Nanobody mutations against UPF0250 protein MESMUL_06280

The target is UPF0250 protein MESMUL_06280 from Sutterellaceae, possibly a single domain of it: MASSDSEKLLKFPSLFPIKVVGVAREGFTSEIHACVLDLVPDFDPESLENRLSSKGNYQSVTVRVIAQSQEHLDQIYLALNKIDGVKFIL

The starting nanobody, numbered sequentially along its chain: QVQLQESGGGLVEAGGSLRLSCLGSGLVSLIYAMGWFRQAPGKEREFVASIILSIGLTNYADSVKGRFTISRDNAKNTVYLQMSSLKPEDTAVYYCAGFLPAGAAVWGQGTQVTVSS

Here is the predicted structure of the unmutated complex.
Amino acid sequence: MASSDSEKLLKFPSLFPIKVVGVAREGFTSEIHACVLDLVPDFDPESLENRLSSKGNYQSVTVRVIAQSQEHLDQIYLALNKIDGVKFIL
Amino acid sequence: QVQLQESGGGLVEAGGSLRLSCLGSGLVSLIYAMGWFRQAPGKEREFVASIILSIGLTNYADSVKGRFTISRDNAKNTVYLQMSSLKPEDTAVYYCAGFLPAGAAVWGQGTQVTVSS
């Protein structure tokens, strides 16, 4: 009997849209961009989206990264989380 | 395909507690991050809490920090939002979201939470 319950793990390489939200400030987007370029040399900066919250207190930056492995994806999340002013990452 | 279903909403007095559940079905192993969001009438949907599933990194909106806890039970394909010390301003439809590769996101249908004063 073939198992119908086999779990599918995340496949790599794959494109991951990572949303980084933090306190709006000058330099927030450029710091995220620099962080991503350090870990993802082939990152496409034109894929970056930047939005302000309705009150202007928070800024959302989405980066779309091709991660090579679970370890690589985890490194990206951990590095982004260290950026000053980050409130959450999705 | 992945589907998410919220449950646990309802009417509660201020100061009370509720636990929301988000049950995933289908190819849930493709989800790398999950979050709770909420939307009150006439307002934009806002972030409440998130968890990065592989590393357990959690984040909370400032307005709920200390009162809400996101957690996961990978064996049940379920993410929870434990809400306590509820305030009338927490009244909203609560949505769970799962984030997948290639820019895809899956949203549940939402569950109403109403906090009376």

Every structure and binding outcome below is a computational prediction, not a measurement.

1. The first mutation is Y32->D in CDR1, where the tyrosine rests against target F16 and Y77 and hydrogen-bonds to the backbone of P17. The mutant is expected to be a much weaker binder than its parent, the starting design. No reliable complex emerges, probably because a short, charged aspartate cannot replace a ring among aromatic neighbours.

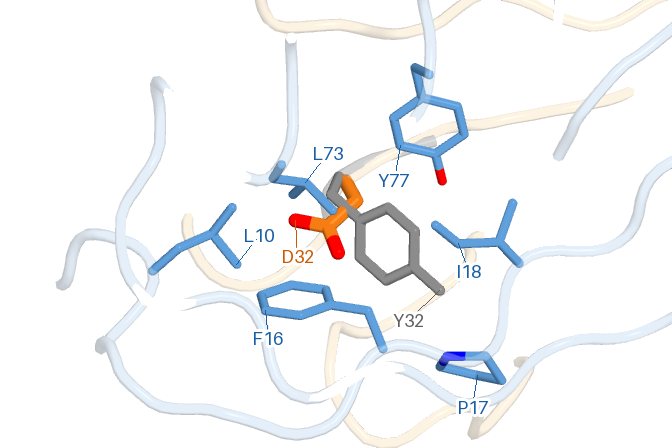
Y32->D overlaid on the parent's pose near target F16, P17 and Y77, with the old side chain gray, the new one orange and target residues blue. These views use one predicted model apiece and draw its polar contacts as dashes; a bond that most other predictions lack is treated as absent in the text.

2. G103->E adds a side chain in CDR3, where glycine only grazes target P17. A stronger binder is expected, and this mutant becomes the parent. The glutamate lies against target P17 and R64 and forms a salt bridge with the arginine. That charge pairing probably outweighs the loss of a hydrogen bond from binder N59 to the backbone of target I89.

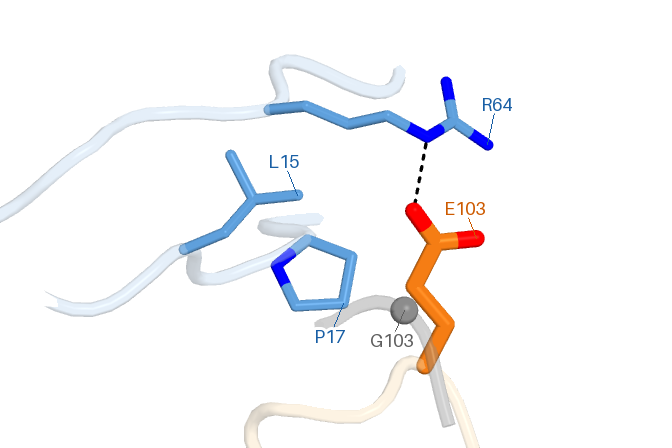
G103->E with target L15, P17 and R64.

3. This mutant combines Y32->E, S54->T and P101->N. Besides Y32, it alters S54 in CDR2, which hydrogen-bonds to target Q70 and D74, and P101 in CDR3, which contacts target L10 and F16. It is expected to bind far more weakly, and the parent stays. With no dependable pose, the effects cannot be separated, though a carboxylate at 32 recalls the first mutant.

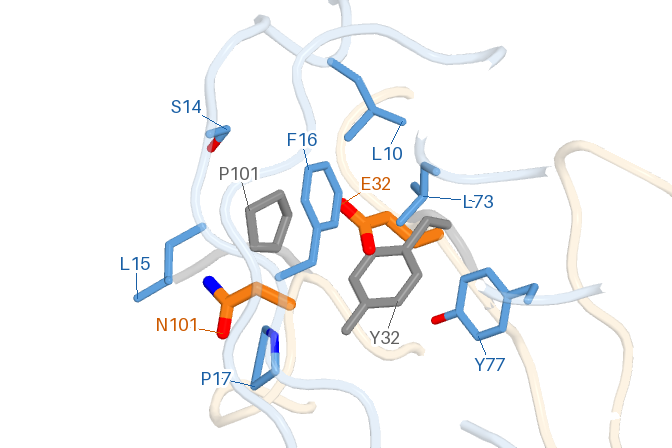
Y32->E and P101->N overlaid on the parent's pose near target L10, F16, P17 and Y77.

4. S29->T, I55->W and F99->Y each enlarge a residue in a different CDR. S29 hydrogen-bonds to the backbone of target K8, I55 lies against target D74 and L78, and F99 covers target L90. The result is expected to be a much weaker binder and is set aside. Its placement on the target is uncertain. Crowding by tryptophan is plausible, but any of the three could be responsible.

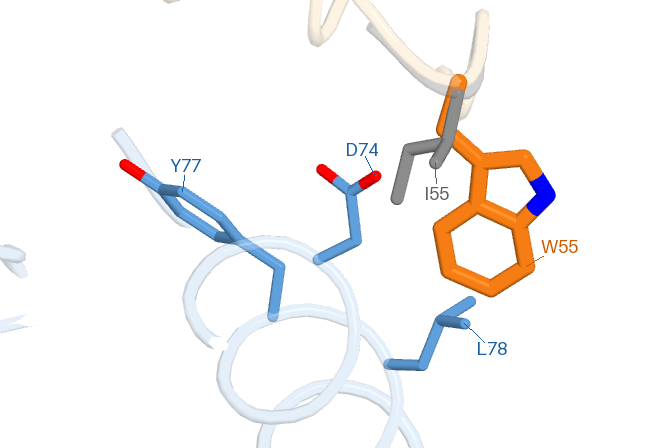
I55->W overlaid on the parent's pose beside target D74, Y77 and L78.

5. L57->F replaces a CDR2 leucine that leans on N81 in a target helix. Much weaker binding is expected, so the leucine stays. Phenylalanine still touches target N81, while binder N59 loses contact with target K87. The rigid ring may disturb its neighbours, although so small a change in contacts hardly explains so large a drop.

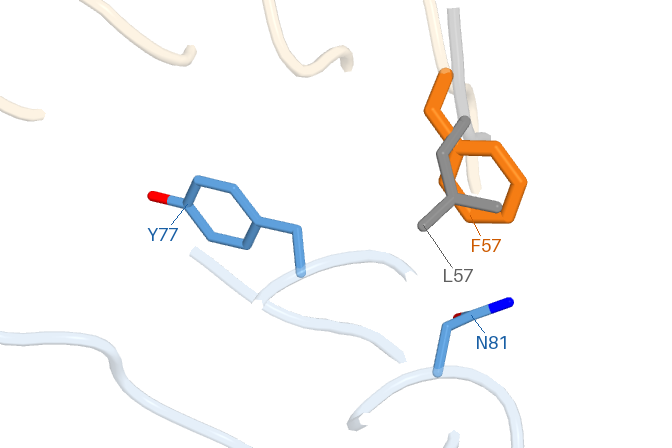
L57->F beside target Y77 and N81.

6. Next come S29->I, L57->I and N59->S. In the parent, S29 bonds to the backbone of target K8 and L57 meets target N81, while N59 in CDR2 touches target K87 and F88 and hydrogen-bonds to the K87 backbone. This mutant is expected to be a far weaker binder and is dropped. I29 reaches target L9 and I57 adds target L78, but S59 keeps only F88. Both backbone hydrogen bonds vanish, as does the packing of binder L27 and S54. The new hydrophobic contacts apparently do not repay these losses.

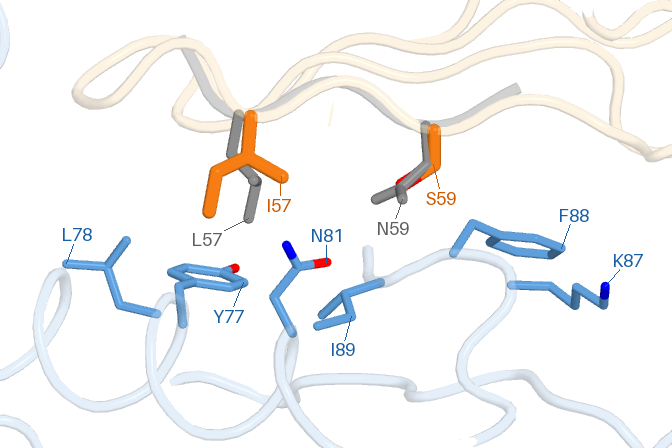
N59->S and L57->I with target L78, N81, K87 and F88.

7. S54->Y changes the serine that hydrogen-bonds to target Q70 and D74. The expectation is a weaker binder, and the parent is retained. Tyrosine touches Q70 but makes neither bond, and binder L27 loses target K8. Its hydroxyl probably sits too far from the backbone to stand in for serine's.

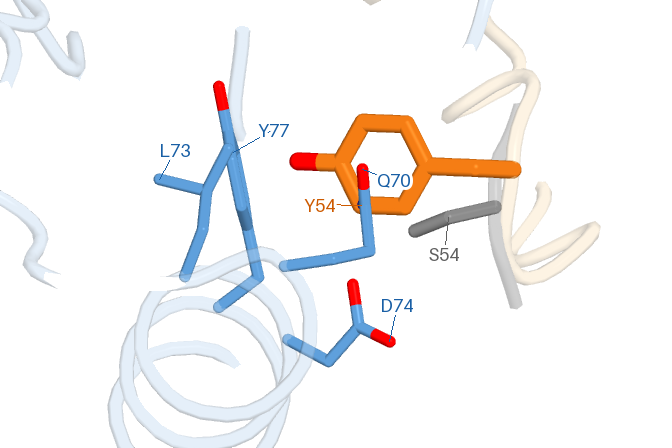
S54->Y with target Q70, L73, D74 and Y77.

8. Y32->F, S54->M and P101->I remove the hydroxyls that bond to target P17, Q70 and D74, along with the proline against target L10 and F16. The mutant is expected to be a much weaker binder and goes no further. The nanobody shifts: F32 meets target Y77 and L90 but leaves F16, M54 touches Q70, and I101 keeps only F16. The lost hydrogen bonds may have helped fix the pose, though no single mutation can be blamed.

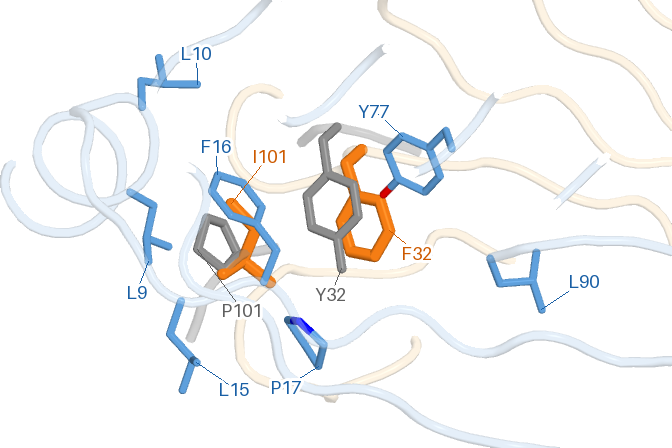
Y32->F and P101->I with target L10, F16, P17, Y77 and L90.

9. T58->I, L100->F and P101->N are made together. T58 in CDR2 has no lasting target contact, L100 in CDR3 brushes target P17, and P101 rests on target L10 and F16. This combination is expected to be a stronger binder, and all three pass into the new parent. I58 still makes no lasting contact, F100 skims target F16, and N101 lies against F16 and P17. Binder S54 stops packing against target Q70, but binder A102 gains contact with target P17 and I18 and a backbone-to-backbone hydrogen bond with P17. CDR3 seems to settle better along this strand, an effect that can be credited only to the set.

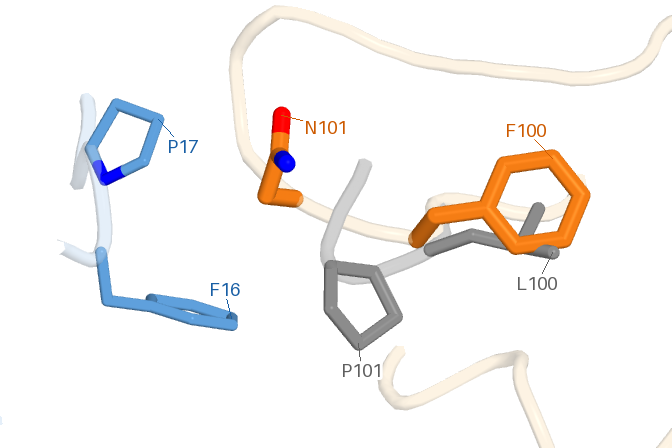
P101->N and L100->F near target F16 and P17, with the old binder overlaid on the new pose.

10. Y32->E now appears alone, replacing the ring that contacts target F16 and Y77. A far weaker binder is expected, so tyrosine remains. Again there is no trustworthy pose. Glutamate's extra length over aspartate does not rescue the position, which suggests that this aromatic patch rejects a negative charge in place of the ring.

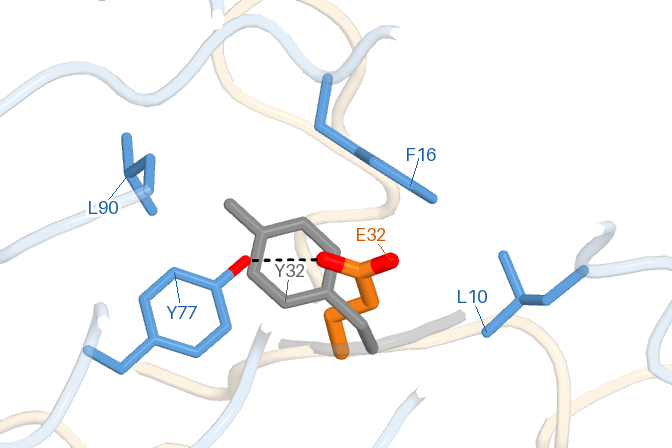
Y32->E with target L10, F16, Y77 and L90.

11. S50->R lengthens a CDR2 residue that only just reaches target F88. The mutant is expected to be a much weaker binder and is discarded. Yet arginine contacts target I89 and L90 and hydrogen-bonds to the I89 backbone. These contacts do not account for the result; the cost may lie in burying a large, charged group beside hydrophobic residues.

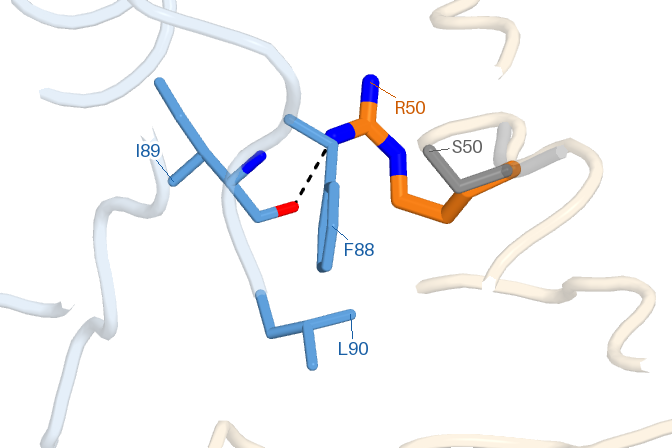
S50->R with target F88, I89 and L90.

12. N59->D alters an asparagine that, in this parent, hydrogen-bonds to target N81 and lies against K87 and F88. Binding is expected to be about the same, and the parent is kept. Aspartate preserves the packing but loses the hydrogen bond. Either that bond contributes little, or the nearby positive charge of target K87 compensates.

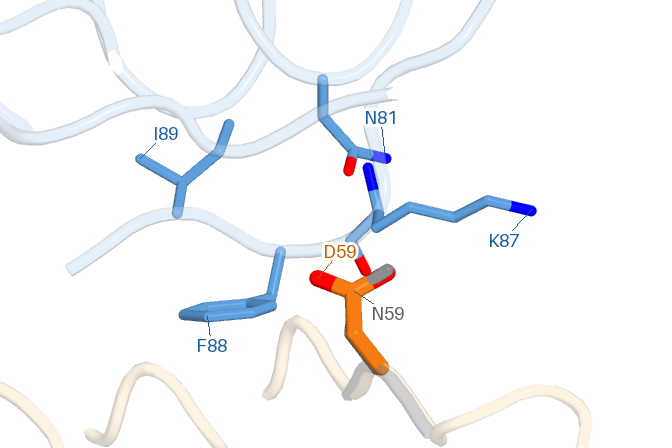
N59->D with target N81, K87 and F88.

13. This mutant carries V28->M, L57->S and F99->N. V28 in CDR1 makes no persistent contact, L57 meets target N81, and F99 covers target L90. It is expected to be a far weaker binder and is not kept. The pose moves, with M28 still making no steady contact and S57 scarcely reaching N81. N99 touches L90 and hydrogen-bonds to its backbone and to target Y77. Binder S29, L30 and F37 gain contacts, but N59 loses its bond to N81, and framework D62 loses its salt bridge to target K87. Shrinking two hydrophobic side chains may have unseated the nanobody.

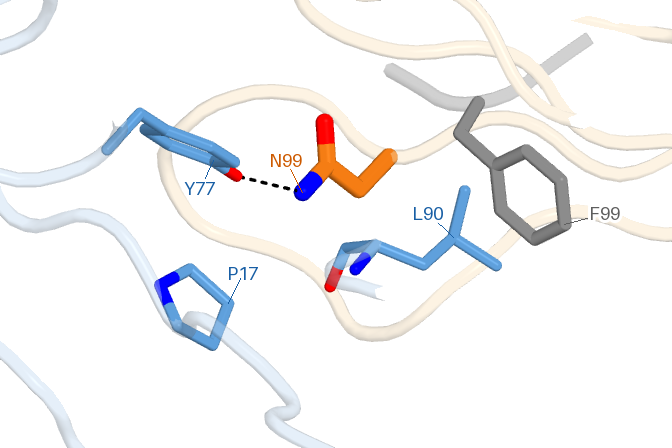
F99->N with target P17, Y77 and L90.

14. F99->D alone replaces the ring against L90, the last residue of the target chain. Much weaker binding is expected, and phenylalanine stays. Aspartate finds no steady partner, the pose shifts, and binder N101 and A102 come away from target P17. The ring probably helps seat CDR3 in a way that a small, charged side chain cannot.

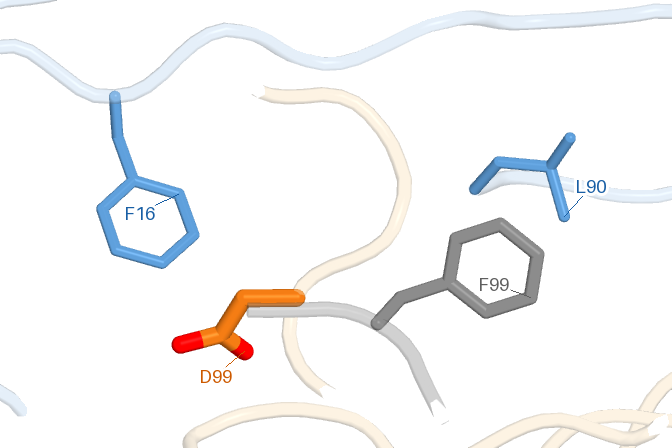
F99->D with target F16 and L90.

15. N101->L replaces the asparagine against target F16 and P17. This is expected to be a much weaker binder, leaving the parent in place. Leucine touches only F16. Although binder Y32 regains its hydrogen bond to the P17 backbone, binder A102 loses its own, along with its packing on target P17 and I18. The bulkier, hydrophobic side chain seems to displace the loop from the strand.

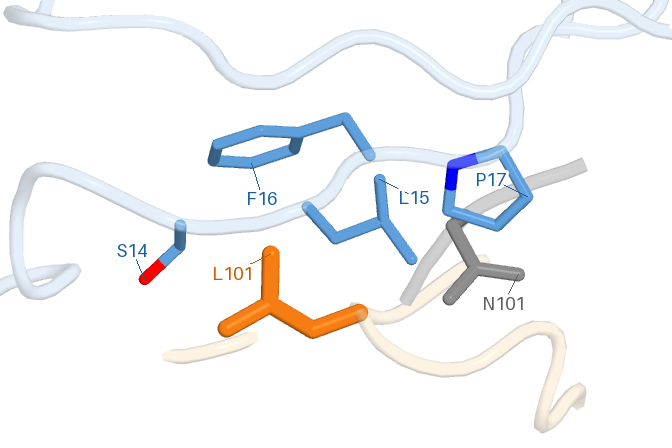
N101->L near target F16 and P17, with the old binder overlaid on the new pose.

16. S29->A removes a hydroxyl from a residue that now only grazes target K8. The mutant is expected to be neither a stronger nor a weaker binder, and serine is retained. Alanine brushes target L9 instead, suggesting that the hydroxyl matters little in this parent.

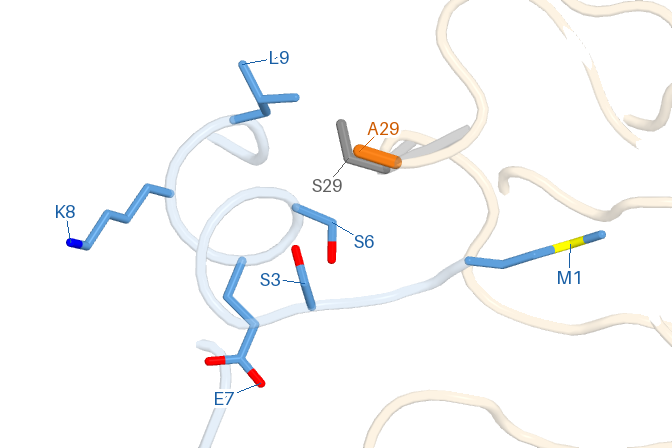
S29->A near target K8 and L9.

17. N101->G deletes the side chain that lies against target F16 and P17. A binder of similar strength is expected, so the parent stands. Glycine makes only faint contact with either residue. Taken with the leucine mutant, this implies that position 101 matters more for letting the loop fit than for its own contacts.

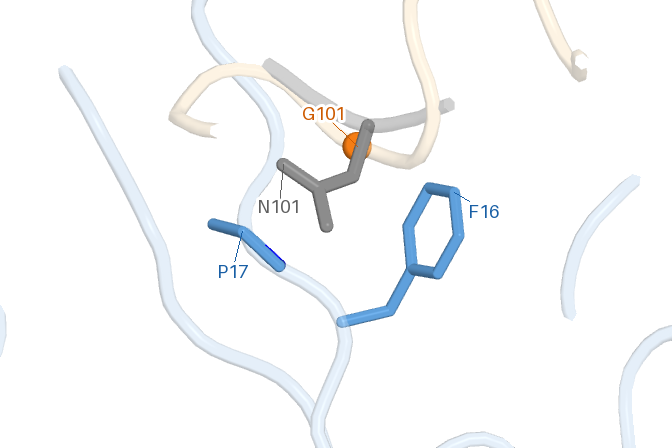
N101->G with target F16 and P17.

18. A33->I enlarges a CDR1 alanine with no lasting target contact. The mutant is expected to be a much stronger binder and replaces the parent. Isoleucine reaches both target Y77 and L90. It probably fills a hydrophobic gap between the helix and the terminal strand, beside residues that binder Y32 and F99 already engage.

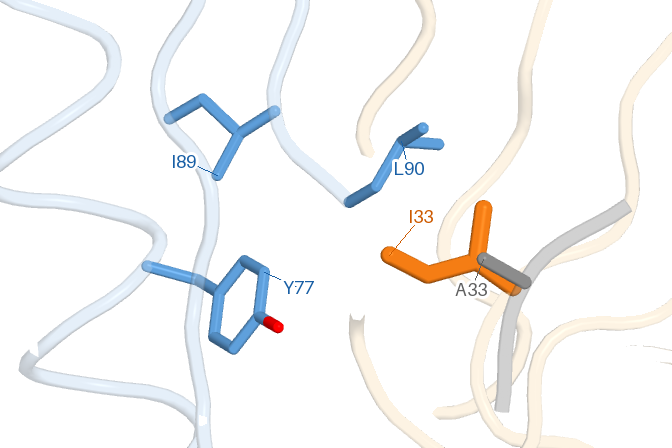
A33->I with target Y77, I89 and L90.

The best design carries A33->I, T58->I, L100->F, P101->N and G103->E. Its complex is modelled with confidence, and it is expected to be a far stronger binder than the starting nanobody: QVQLQESGGGLVEAGGSLRLSCLGSGLVSLIYIMGWFRQAPGKEREFVASIILSIGLINYADSVKGRFTISRDNAKNTVYLQMSSLKPEDTAVYYCAGFFNAEAAVWGQGTQVTVSS

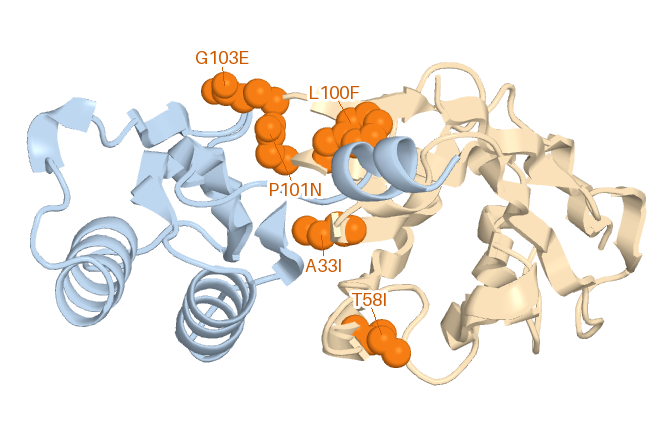
The final complex, with the target pale blue, the binder pale orange and side chains that differ from the start as orange spheres.

The predictions favor a binder that covers target F16, Y77 and L90 with aromatic and aliphatic side chains: tyrosine at 32, isoleucine at 33 and phenylalanine at 99. They also favor a CDR3 that lies close along the target's strand, with asparagine or glycine at 101, the A102 backbone bonded to target P17, and glutamate at 103 paired with target R64. In CDR2, the preferred residues are serine at 54 for hydrogen bonding to target D74, leucine at 57 against target N81, and asparagine or aspartate at 59 beside target K87 and F88.

The substitutions to avoid, by the same predictions, are acidic residues at 32, aspartate at 99, arginine at 50, aromatic rings at 54 or 57, and leucine at 101. Added contacts appear to help when their chemistry matches the target surface and the surrounding interactions largely survive.